The target was the PAN domain of the Arabidopsis thaliana receptor-like serine/threonine-protein kinase SD1-8.

Target sequence: CGGGDGFVRLKKMKLPDTTTASVDRGIGVKECEQKCLRDCNCTAFANTDIRGSGSGCVTWTGELFDIRNYAKGGQDLYVRLA

Starting antibody Fv, with VH and VL each numbered sequentially: VH: QVQLQESGPGLVKPSETLSLTCTVSGFKGNFKMDHWVRQAPGKGLEWLGVIINNVDTDYNTPFTSRLTISVDTSKNQFSLKLSSVTAADTAVYYCARTGVRRRLHWGQGTLVTVSS VL: EIVLTQSPDFQSVTPKEKVTITCRASQSVGRQLHWYQQKPDQSPKLLIKHASYSISGIPSRFSGSGSGTDFTLTINSLEAEDAATYYCQQFDELPLTFGQGTKLEIK

Computed backbone of the complex, before any changes:
């Protein structure tokens, strides 16, 4: 991937299906972005409140499923673009 | 190869609805963002809106009351309708698509003239 | 909405010279800024993605730099075929926005 990718921020999203998600607590959005960039299989990330655990970095690999815009609530989802 | 092709009438009368379709081939992946962009003669590029994953639309503020973007998944097509057009809507209209780990792919553009 | 302001609007340039075009964003877009070249009657052609990354098939004389709010497209040793209008575009958030364009002409 060589670092030539970037992300579009999609607001107010239901996050994708989490069966392929990885969670890294205690890192912020900038570090989460870099984590996803370094993993060429990473397709998206979010830096969000993780149920009962405080905020954290969620990254996905593979196809993104179950994505939906919420009328209210939801979270920022950063989708990897080439 | 991903290919996008705009189609529709090149002439539309004032106050009527401008309607265009983009046919996409060669694109793989379940996530996509389908955009419309236009360029008035001699002017810059203007993003009109997007439909995300066939469902969620996001329209540029000046167009929220007049613009509809829709999808026909069975034909691999997405469409633009712009109502109540005036001469100011004369432009080359481009469709474009991106998705996960994809660049933005553009169609070749189609000129639509709004005139009596 | 993120406003992109390019400078200059127009420039007449001698072949073989270095050309610099700037783009300023009204808020940080990180590195999510692309440069396009557009020739008459053609769709925009991507030159540089994500501020500084090259695109296969684009001559090496095109390069980009910057992050945050200030970005630069550089053409080292301009060629006659580079006469075109150049646009920056941010892809950090919706709505997607473009700079107003920089038209280059060759003397």
């Amino acid at each position: 991937c060589g670092g030539g990718d970037g992300f579009v921020r999609l607001k107010k999203m239901k996050l994708p299906d989490t069966t392929t998600a990885s969670v890294d607590r205690g890192i912020g959005v900038k570090e989460c972005e870099q984590k996803c960039l370094r993993d060429c299989n990473c397709t998206a990330f979010a830096n969000t409140d993780i149920r009962g655990s405080g905020s954290g970095c969620v990254t996905w690999t593979g196809e993104l499923f179950d994505i939906r815009n919420y009328a209210k609530g939801g979270q920022d989802l950063y989708v990897r673009l080439a | 190869q991903v290919q996008l092709q705009e189609s529709g009438p090149g002439l539309v009368k004032p106050s009527e609805t401008l309607s265009l379709t983009c046919t996409v081939s060669g694109f793989k992946g379940n996530f996509k963002m389908d955009h419309w962009v236009r360029q008035a003669p001699g002017k810059g590029l203007e993003w009109l809106g997007v439909i995300i994953n066939n469902v969620d639309t996001d329209y540029n503020t000046p167009f929220t009351s007049r613009l509809t973007i829709s999808v026909d998944t069975s034909k691999n097509q997405f469409s633009l309708k712009l109502s109540s057009v005036t001469a100011a809507d004369t432009a080359v209209y481009y469709c474009a698509r991106t998705g996960v780990r994809r660049r933005l792919h553009w169609g070749q553009g189609t000129l639509v003239t709004v005139s009596s | 909405e993120i406003v992109l302001t390019q400078s200059p609007d127009f420039q007449s340039v001698t072949p073989k010279e270095k050309v610099t075009i700037t783009c300023r964003a009204s808020q940080s877009v990180g590195r999510q800024l692309h440069w396009y070249q557009q020739k008459p009657d053609q769709s925009p052609k991507l030159l540089i993605k994500h501020a500084s990354y090259s695109i296969s098939g684009i001559p090496s004389r095109f390069s980009g730099s910057g992050s945050g709010t200030d970005f630069t497209l550089t053409i080292n040793s301009l060629e006659a075929e580079d006469a075109a209008t150049y646009y920056c575009q941010q892809f950090d958030e919706l709505p997607l926005t473009f700079g107003q364009g920089t038209k280059l002409e060759i003397k």

All structures and effects described here were computed predictions, not measurements.

## Design 1: VH D56Y, VL Y53L

This variant was predicted to bind about as tightly as the starting design, which remained the running best. VH Y56 reached target M13 and still packed on N69, but lost the aspartate's hydrogen bond to the N69 backbone. VL L53, lacking a hydroxyl, lost the bond to target G3 and retained only G4. New packing may have offset the lost bonds.

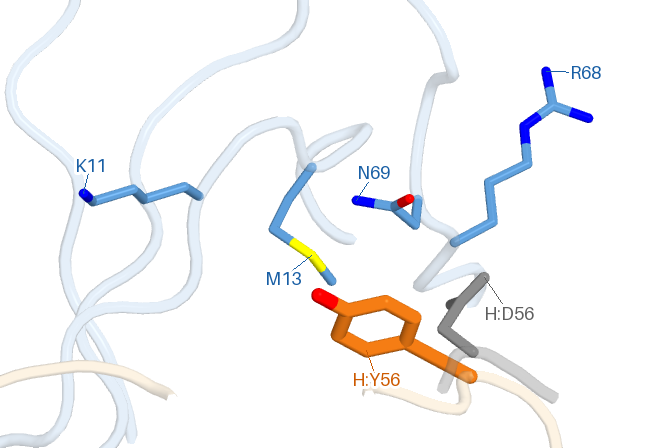
VH D56Y with target K11, M13, R68 and N69 (old side chain gray, new orange, target blue). Throughout, dashed lines are the polar contacts of just the one model drawn; the text counts only contacts that most of the models share.

## Design 2: VH R101M, VL H50M

The two methionines probably made no real difference to modeled affinity. VH M101 lost the hydrogen bond to target C40, added packing on N41 and kept its backbone bond with R80. VL M50 still lay against target G4, D5 and G6 without bonding to G6. Neither lost bond seemed essential.

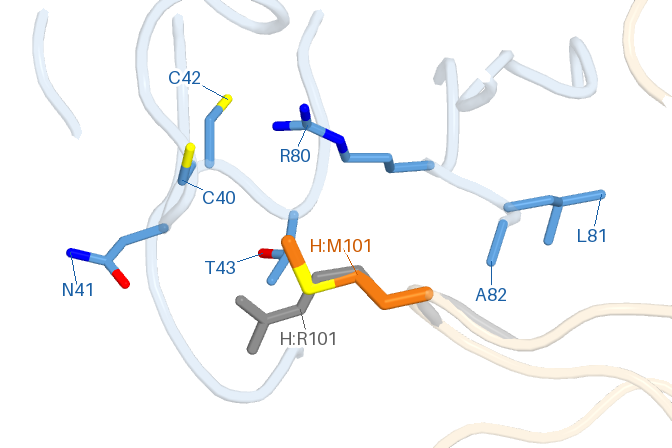
VH R101M with target C40 to T43 and R80 to A82.

## Design 3: VH M33V, VH R101I, VL E93Q

When modeled, these mutations appeared to impair binding severely. Previously, VH M33 had packed on target L10, VH R101 had engaged C40 and R80, and VL E93 had formed a salt bridge with R9. Neutral glutamine cannot form that bridge, but without a reliable structure no single mutation could be blamed.

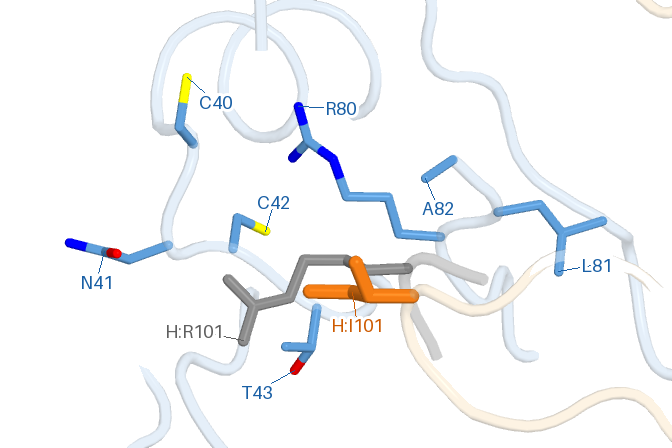
VH R101I with target C40 to T43 and R80 to A82.

## Design 4: VH R101W, VH R103Y

The predicted affinity of this variant was close to that of the running best. VH W101 exchanged the hydrogen bond to target C40 for broad packing on D5, C40 and T43, while keeping its R80 contacts. VH Y103, like the arginine, only grazed target A82. There was apparently room for aromatic rings, but no net reward.

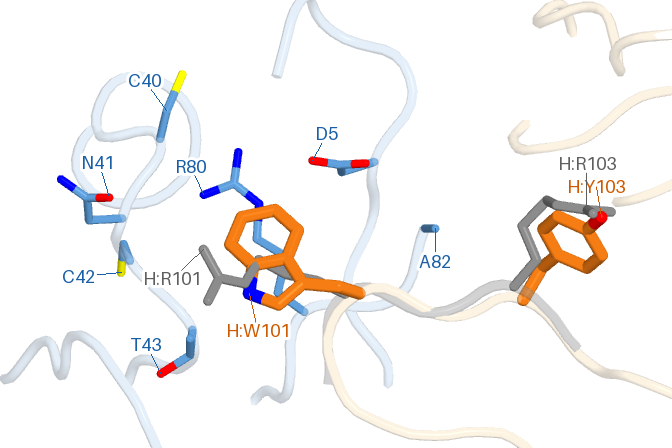
VH R101W and R103Y with target D5, C40 to T43, R80 and A82.

## Design 5: VH D56T

The prediction for VH D56T was probably no real change in affinity. Threonine preserved both the packing on target N69 and the hydrogen bond to its backbone, suggesting that this contact did not require a negative charge.

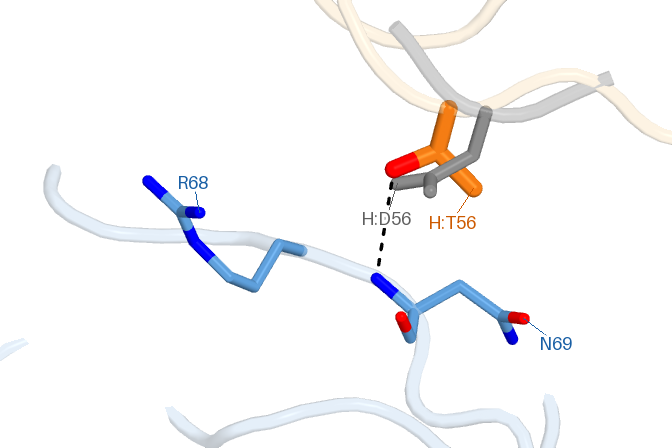
VH D56T with target R68 and N69.

## Design 6: VH I52W, VH R101I

In the model, this pair appeared to impair binding. VH I52 had only brushed target L10, whereas tryptophan packed on L10, M13 and N69. However, VH I101 lost the hydrogen bond to target C40, and the bonds from VH D56 to N69 and VH R102 to A82 also disappeared. Either the bulky ring or the branched isoleucine may have displaced its neighbors.

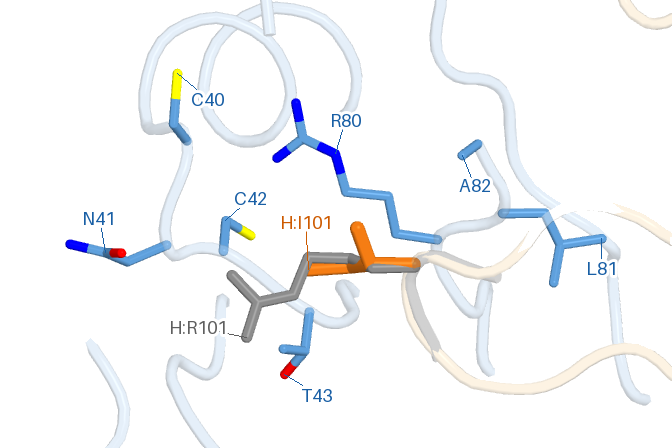
VH R101I with target C40 to T43 and R80 to A82.

## Design 7: VH T98L, VH R101K, VL D92Y

This variant was expected to bind about as tightly as the running best. VH K101 reproduced the arginine's contacts, and VH L98 gained packing on target L81. VL Y92 packed on target R9 and kept the bond between their backbones, which involves neither side chain. The added packing brought no net gain.

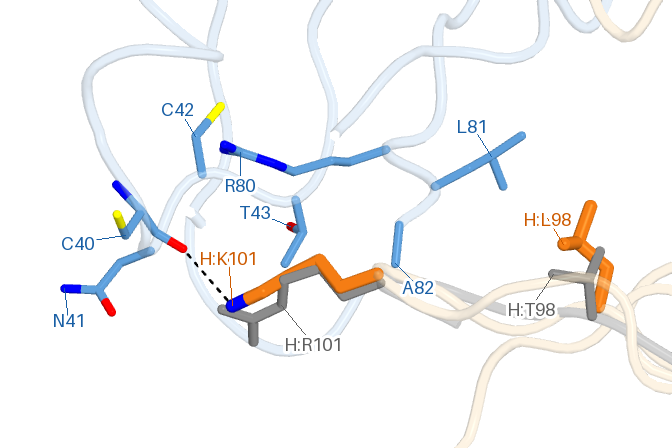
VH R101K and T98L with target C40 to T43 and R80 to A82.

## Design 8: VL Y53S

VL Y53S probably left computed affinity unchanged. Tyrosine had covered target G3 and G4 and hydrogen-bonded to the G3 backbone, while the short serine scarcely reached either. The ring's hold on this glycine-rich end therefore seemed dispensable.

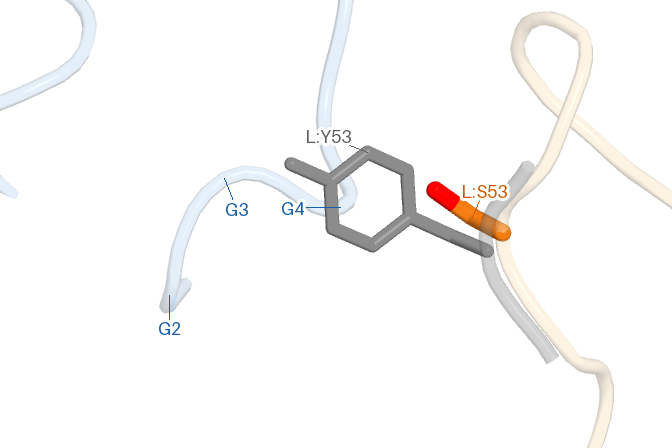
VL Y53S with target G2, G3 and G4.

## Design 9: VH V100E, VL H50L, VL F91L

Modeled together, these mutations appeared to weaken binding greatly. VH V100 had packed on target T43 and L64, VL H50 on G4 to G6, and VL F91 on V8 and L81. No dependable arrangement emerged for the variant. A charge beside target L64, or the loss of two rings, could have been responsible.

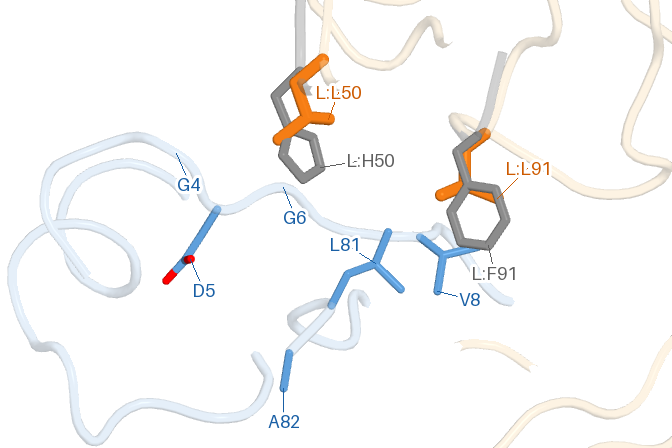
VL H50L and F91L with target G4 to G6, V8, L81 and A82.

## Design 10: VH R102W

The VH R102W variant roughly matched the running best in predicted affinity. The backbone hydrogen bond with target A82 was lost, and tryptophan made only marginal contact with L81 and A82. The large ring apparently found little surface to cover.

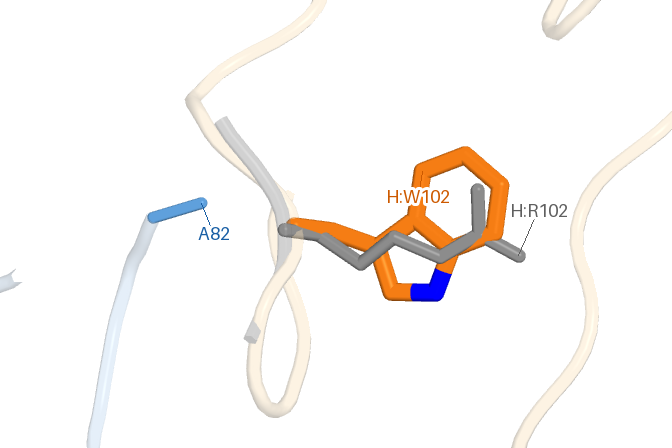
VH R102W with target A82.

## Design 11: VL H50Q

The likely reading of VL H50Q was no real difference in modeled affinity. Glutamine kept the packing on target G4 and D5 but lost both contacts with G6. As in design 2, the hydrogen bond to G6 appeared unnecessary.

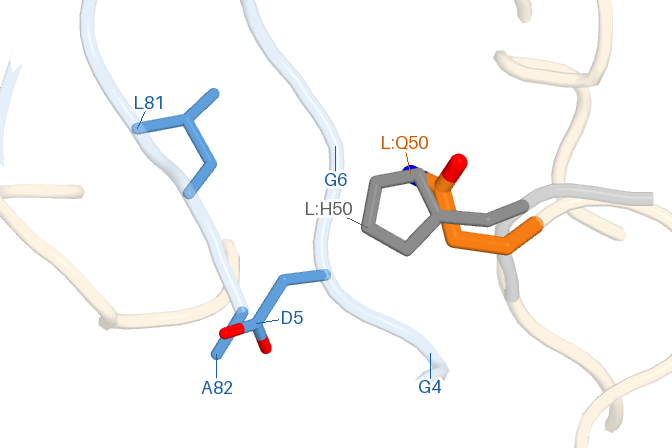
VL H50Q with target G4 to G6, L81 and A82.

## Design 12: VH V100Q

As modeled, VH V100Q appeared to impair binding. Glutamine kept valine's packing on target T43 and L64, reached E63, and hydrogen-bonded to the G62 and L64 backbones. Elsewhere, VL Q32 lost target G6 and F7. A buried amide must give up its bonds to water, and the new contacts may not have repaid this cost and the losses in VL.

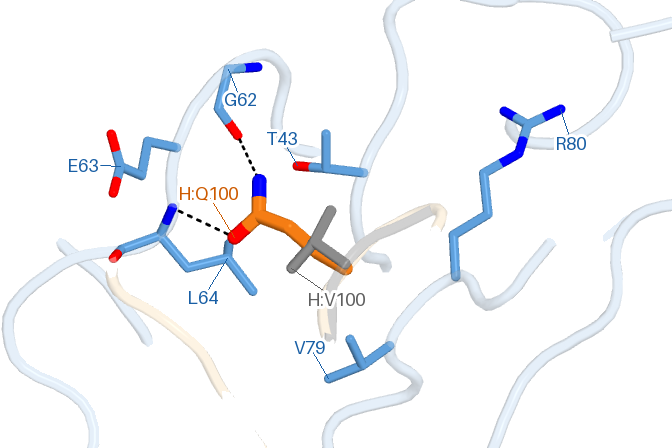
VH V100Q with target T43, G62 to L64, V79 and R80.

## Design 13: VL Q32E

The VL Q32E variant was predicted to bind more tightly and became the running best. Like glutamine, glutamate packed on target G6 and hydrogen-bonded to the F7 backbone. It also lay near the like charge of target E33, so its own contacts did not explain the gain. VL H50 gained packing and a hydrogen bond at target A82, which may have contributed.

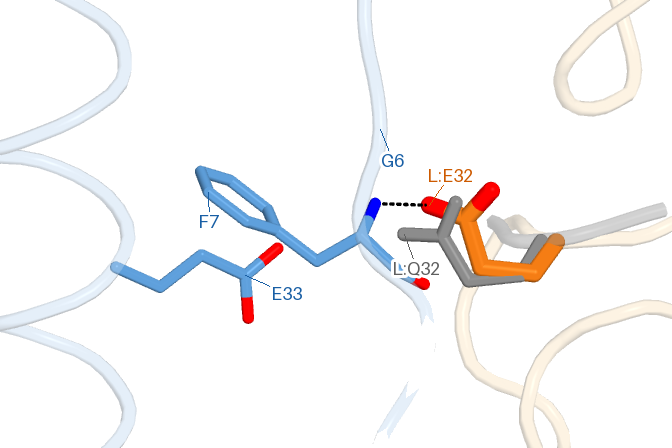
VL Q32E with target G6, F7 and E33.

## Design 14: VH F31I, VH R101L, VL L94Y

The prediction here was a large loss in affinity. VH F31 had packed on hydrophobic target I67 and V79, VH R101 had bonded to C40 and R80, and VL L94 had only skimmed R9 and L10. The variant could not be placed reliably, leaving lost ring packing, lost polar contact and crowding by tyrosine all possible.

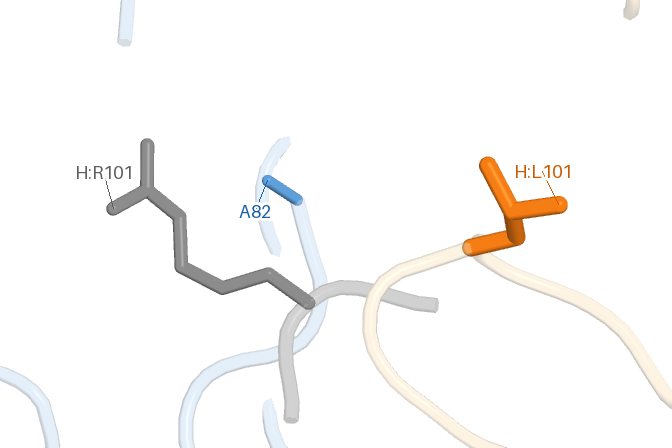
VH R101L with target A82, the old binder superimposed on the new pose.

## Design 15: VH N30Y, VH D56I

In the model, this pair appeared to enhance binding, and both joined VL Q32E in the running best. VH N30 had packed only on target E63; tyrosine added F65 and a backbone hydrogen bond to E63. VH I56 gave up the bond to target N69 but packed along I67, R68 and N69. Broader nonpolar contact plausibly helped, although neither mutation was tested alone.

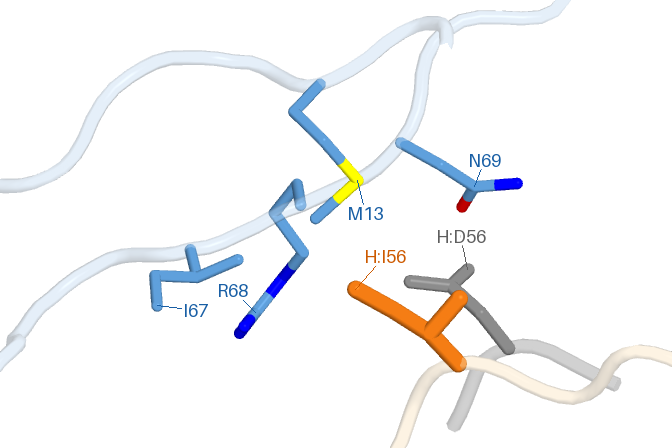
VH D56I with target M13 and I67 to N69.

## Design 16: VH V55E, VH D58E

This variant was predicted to bind about as tightly as the running best and was not kept. VH position 55 barely reached target I67 with either side chain, and VH position 58 had no consistent partner before or after. Both glutamates probably remained in water, where charge costs little.

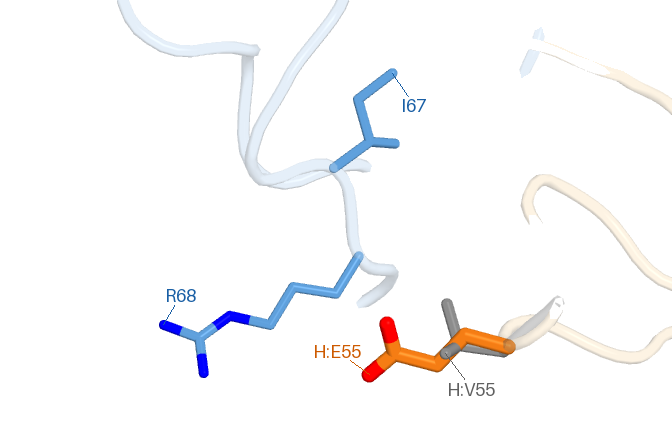
VH V55E with target I67 and R68.

## Design 17: VH I56V, VH R103Y

These mutations probably caused a large loss in computed affinity, and no trustworthy complex resulted. VH I56 had packed on target I67 to N69, and VH R103 by now packed on A82. VH R103Y had been tolerated in design 4, when that contact was marginal. Its closer setting, the shorter valine, or both may have mattered.

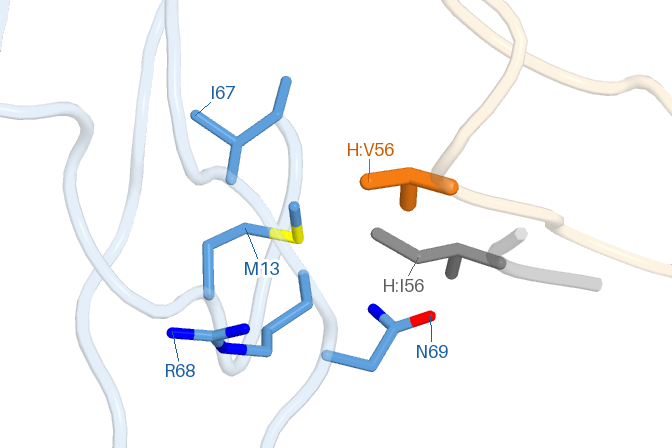
VH I56V with target M13 and I67 to N69.

## Design 18: VH T98V, VH R102T, VL F91M

Modeled together, these mutations appeared to enhance binding slightly, and all three were carried forward. VH V98, with a methyl replacing threonine's hydroxyl, now packed on target L81. VL M91 kept L81 but released V8, and VH M33 took up contact with both. VH T102 lost the backbone bond with target A82. Closer nonpolar packing around L81 might explain the small collective gain.

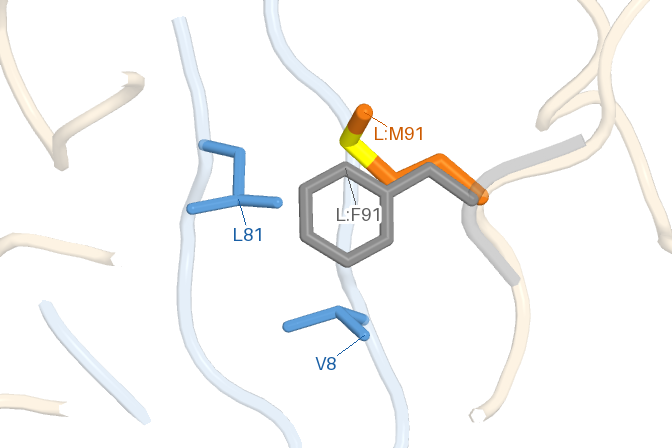
VL F91M with target V8 and L81.

## Design 19: VH F31M

The VH F31M variant was predicted to bind less tightly than the running best. Methionine retained target I67 and V79 and added L64, but VH M33 lost target L81 and VH G99 lost its backbone bond with A82. Although other contacts formed, the flexible chain may have supported the interface less well than the rigid ring.

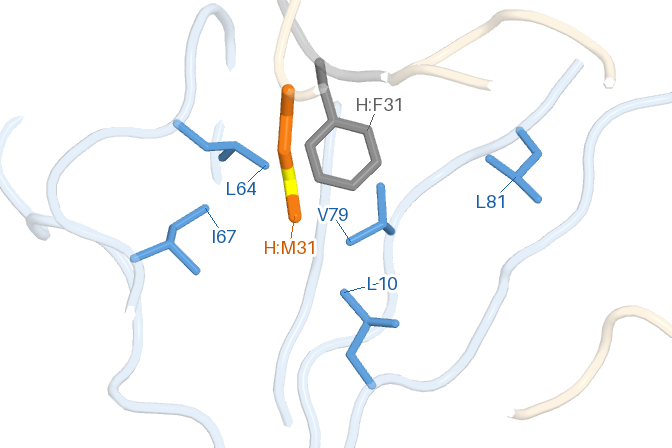
VH F31M with target L10, L64, I67, V79 and L81.

## The resulting binder

Design 18 was the best overall and was predicted to bind far better than the start. It carried VH N30Y, D56I, T98V and R102T, with VL Q32E and F91M.

Final sequence: VH: QVQLQESGPGLVKPSETLSLTCTVSGFKGYFKMDHWVRQAPGKGLEWLGVIINNVITDYNTPFTSRLTISVDTSKNQFSLKLSSVTAADTAVYYCARVGVRTRLHWGQGTLVTVSS VL: EIVLTQSPDFQSVTPKEKVTITCRASQSVGRELHWYQQKPDQSPKLLIKHASYSISGIPSRFSGSGSGTDFTLTINSLEAEDAATYYCQQMDELPLTFGQGTKLEIK

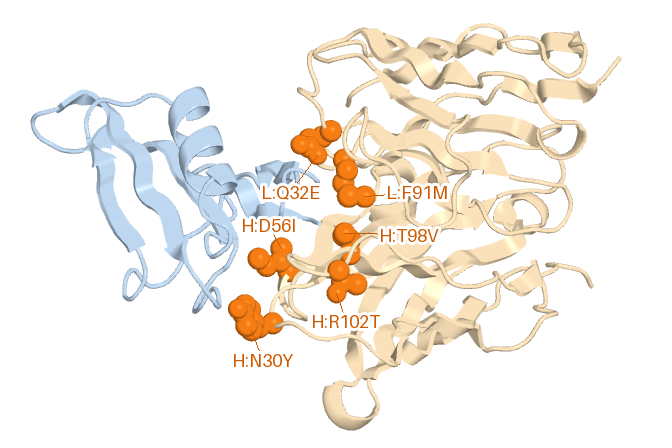
The final complex, with the target pale blue, the binder pale orange and side chains that differ from the start as orange spheres.

## What the predictions favored

The predictions favored nonpolar side chains over the target's hydrophobic strand residues: VH F31 against V79 and the loop residue I67, and VH M33, VH V98 and VL M91 around L81. Single mutations supported phenylalanine over methionine at VH 31, valine over glutamine at VH 100, and glutamate over glutamine at VL 32. On the target loops at E63 and N69, an aromatic VH Y30 and an aliphatic VH I56 were favored as a pair.

Polar contacts went largely to the target backbone: VL R31, E32, K49, H50 and Y53 along G3 to F7, VH R101 at C40, and the VH G99 and V100 backbones at A82. Acidic VL E93 paired with target R9 and K11. VL 50, VL 53 and VH 102 tolerated individual substitutions, and VH 101 accepted methionine, tryptophan or lysine in combinations.

The predictions argued against a polar residue at VH 100 and against removing the ring at VH 31. Isoleucine or leucine at VH 101, and VH I56V with R103Y, also warranted caution, although that evidence came only from combined mutations. Extra contacts alone did not ensure tighter predicted binding, particularly when others were lost across the interface.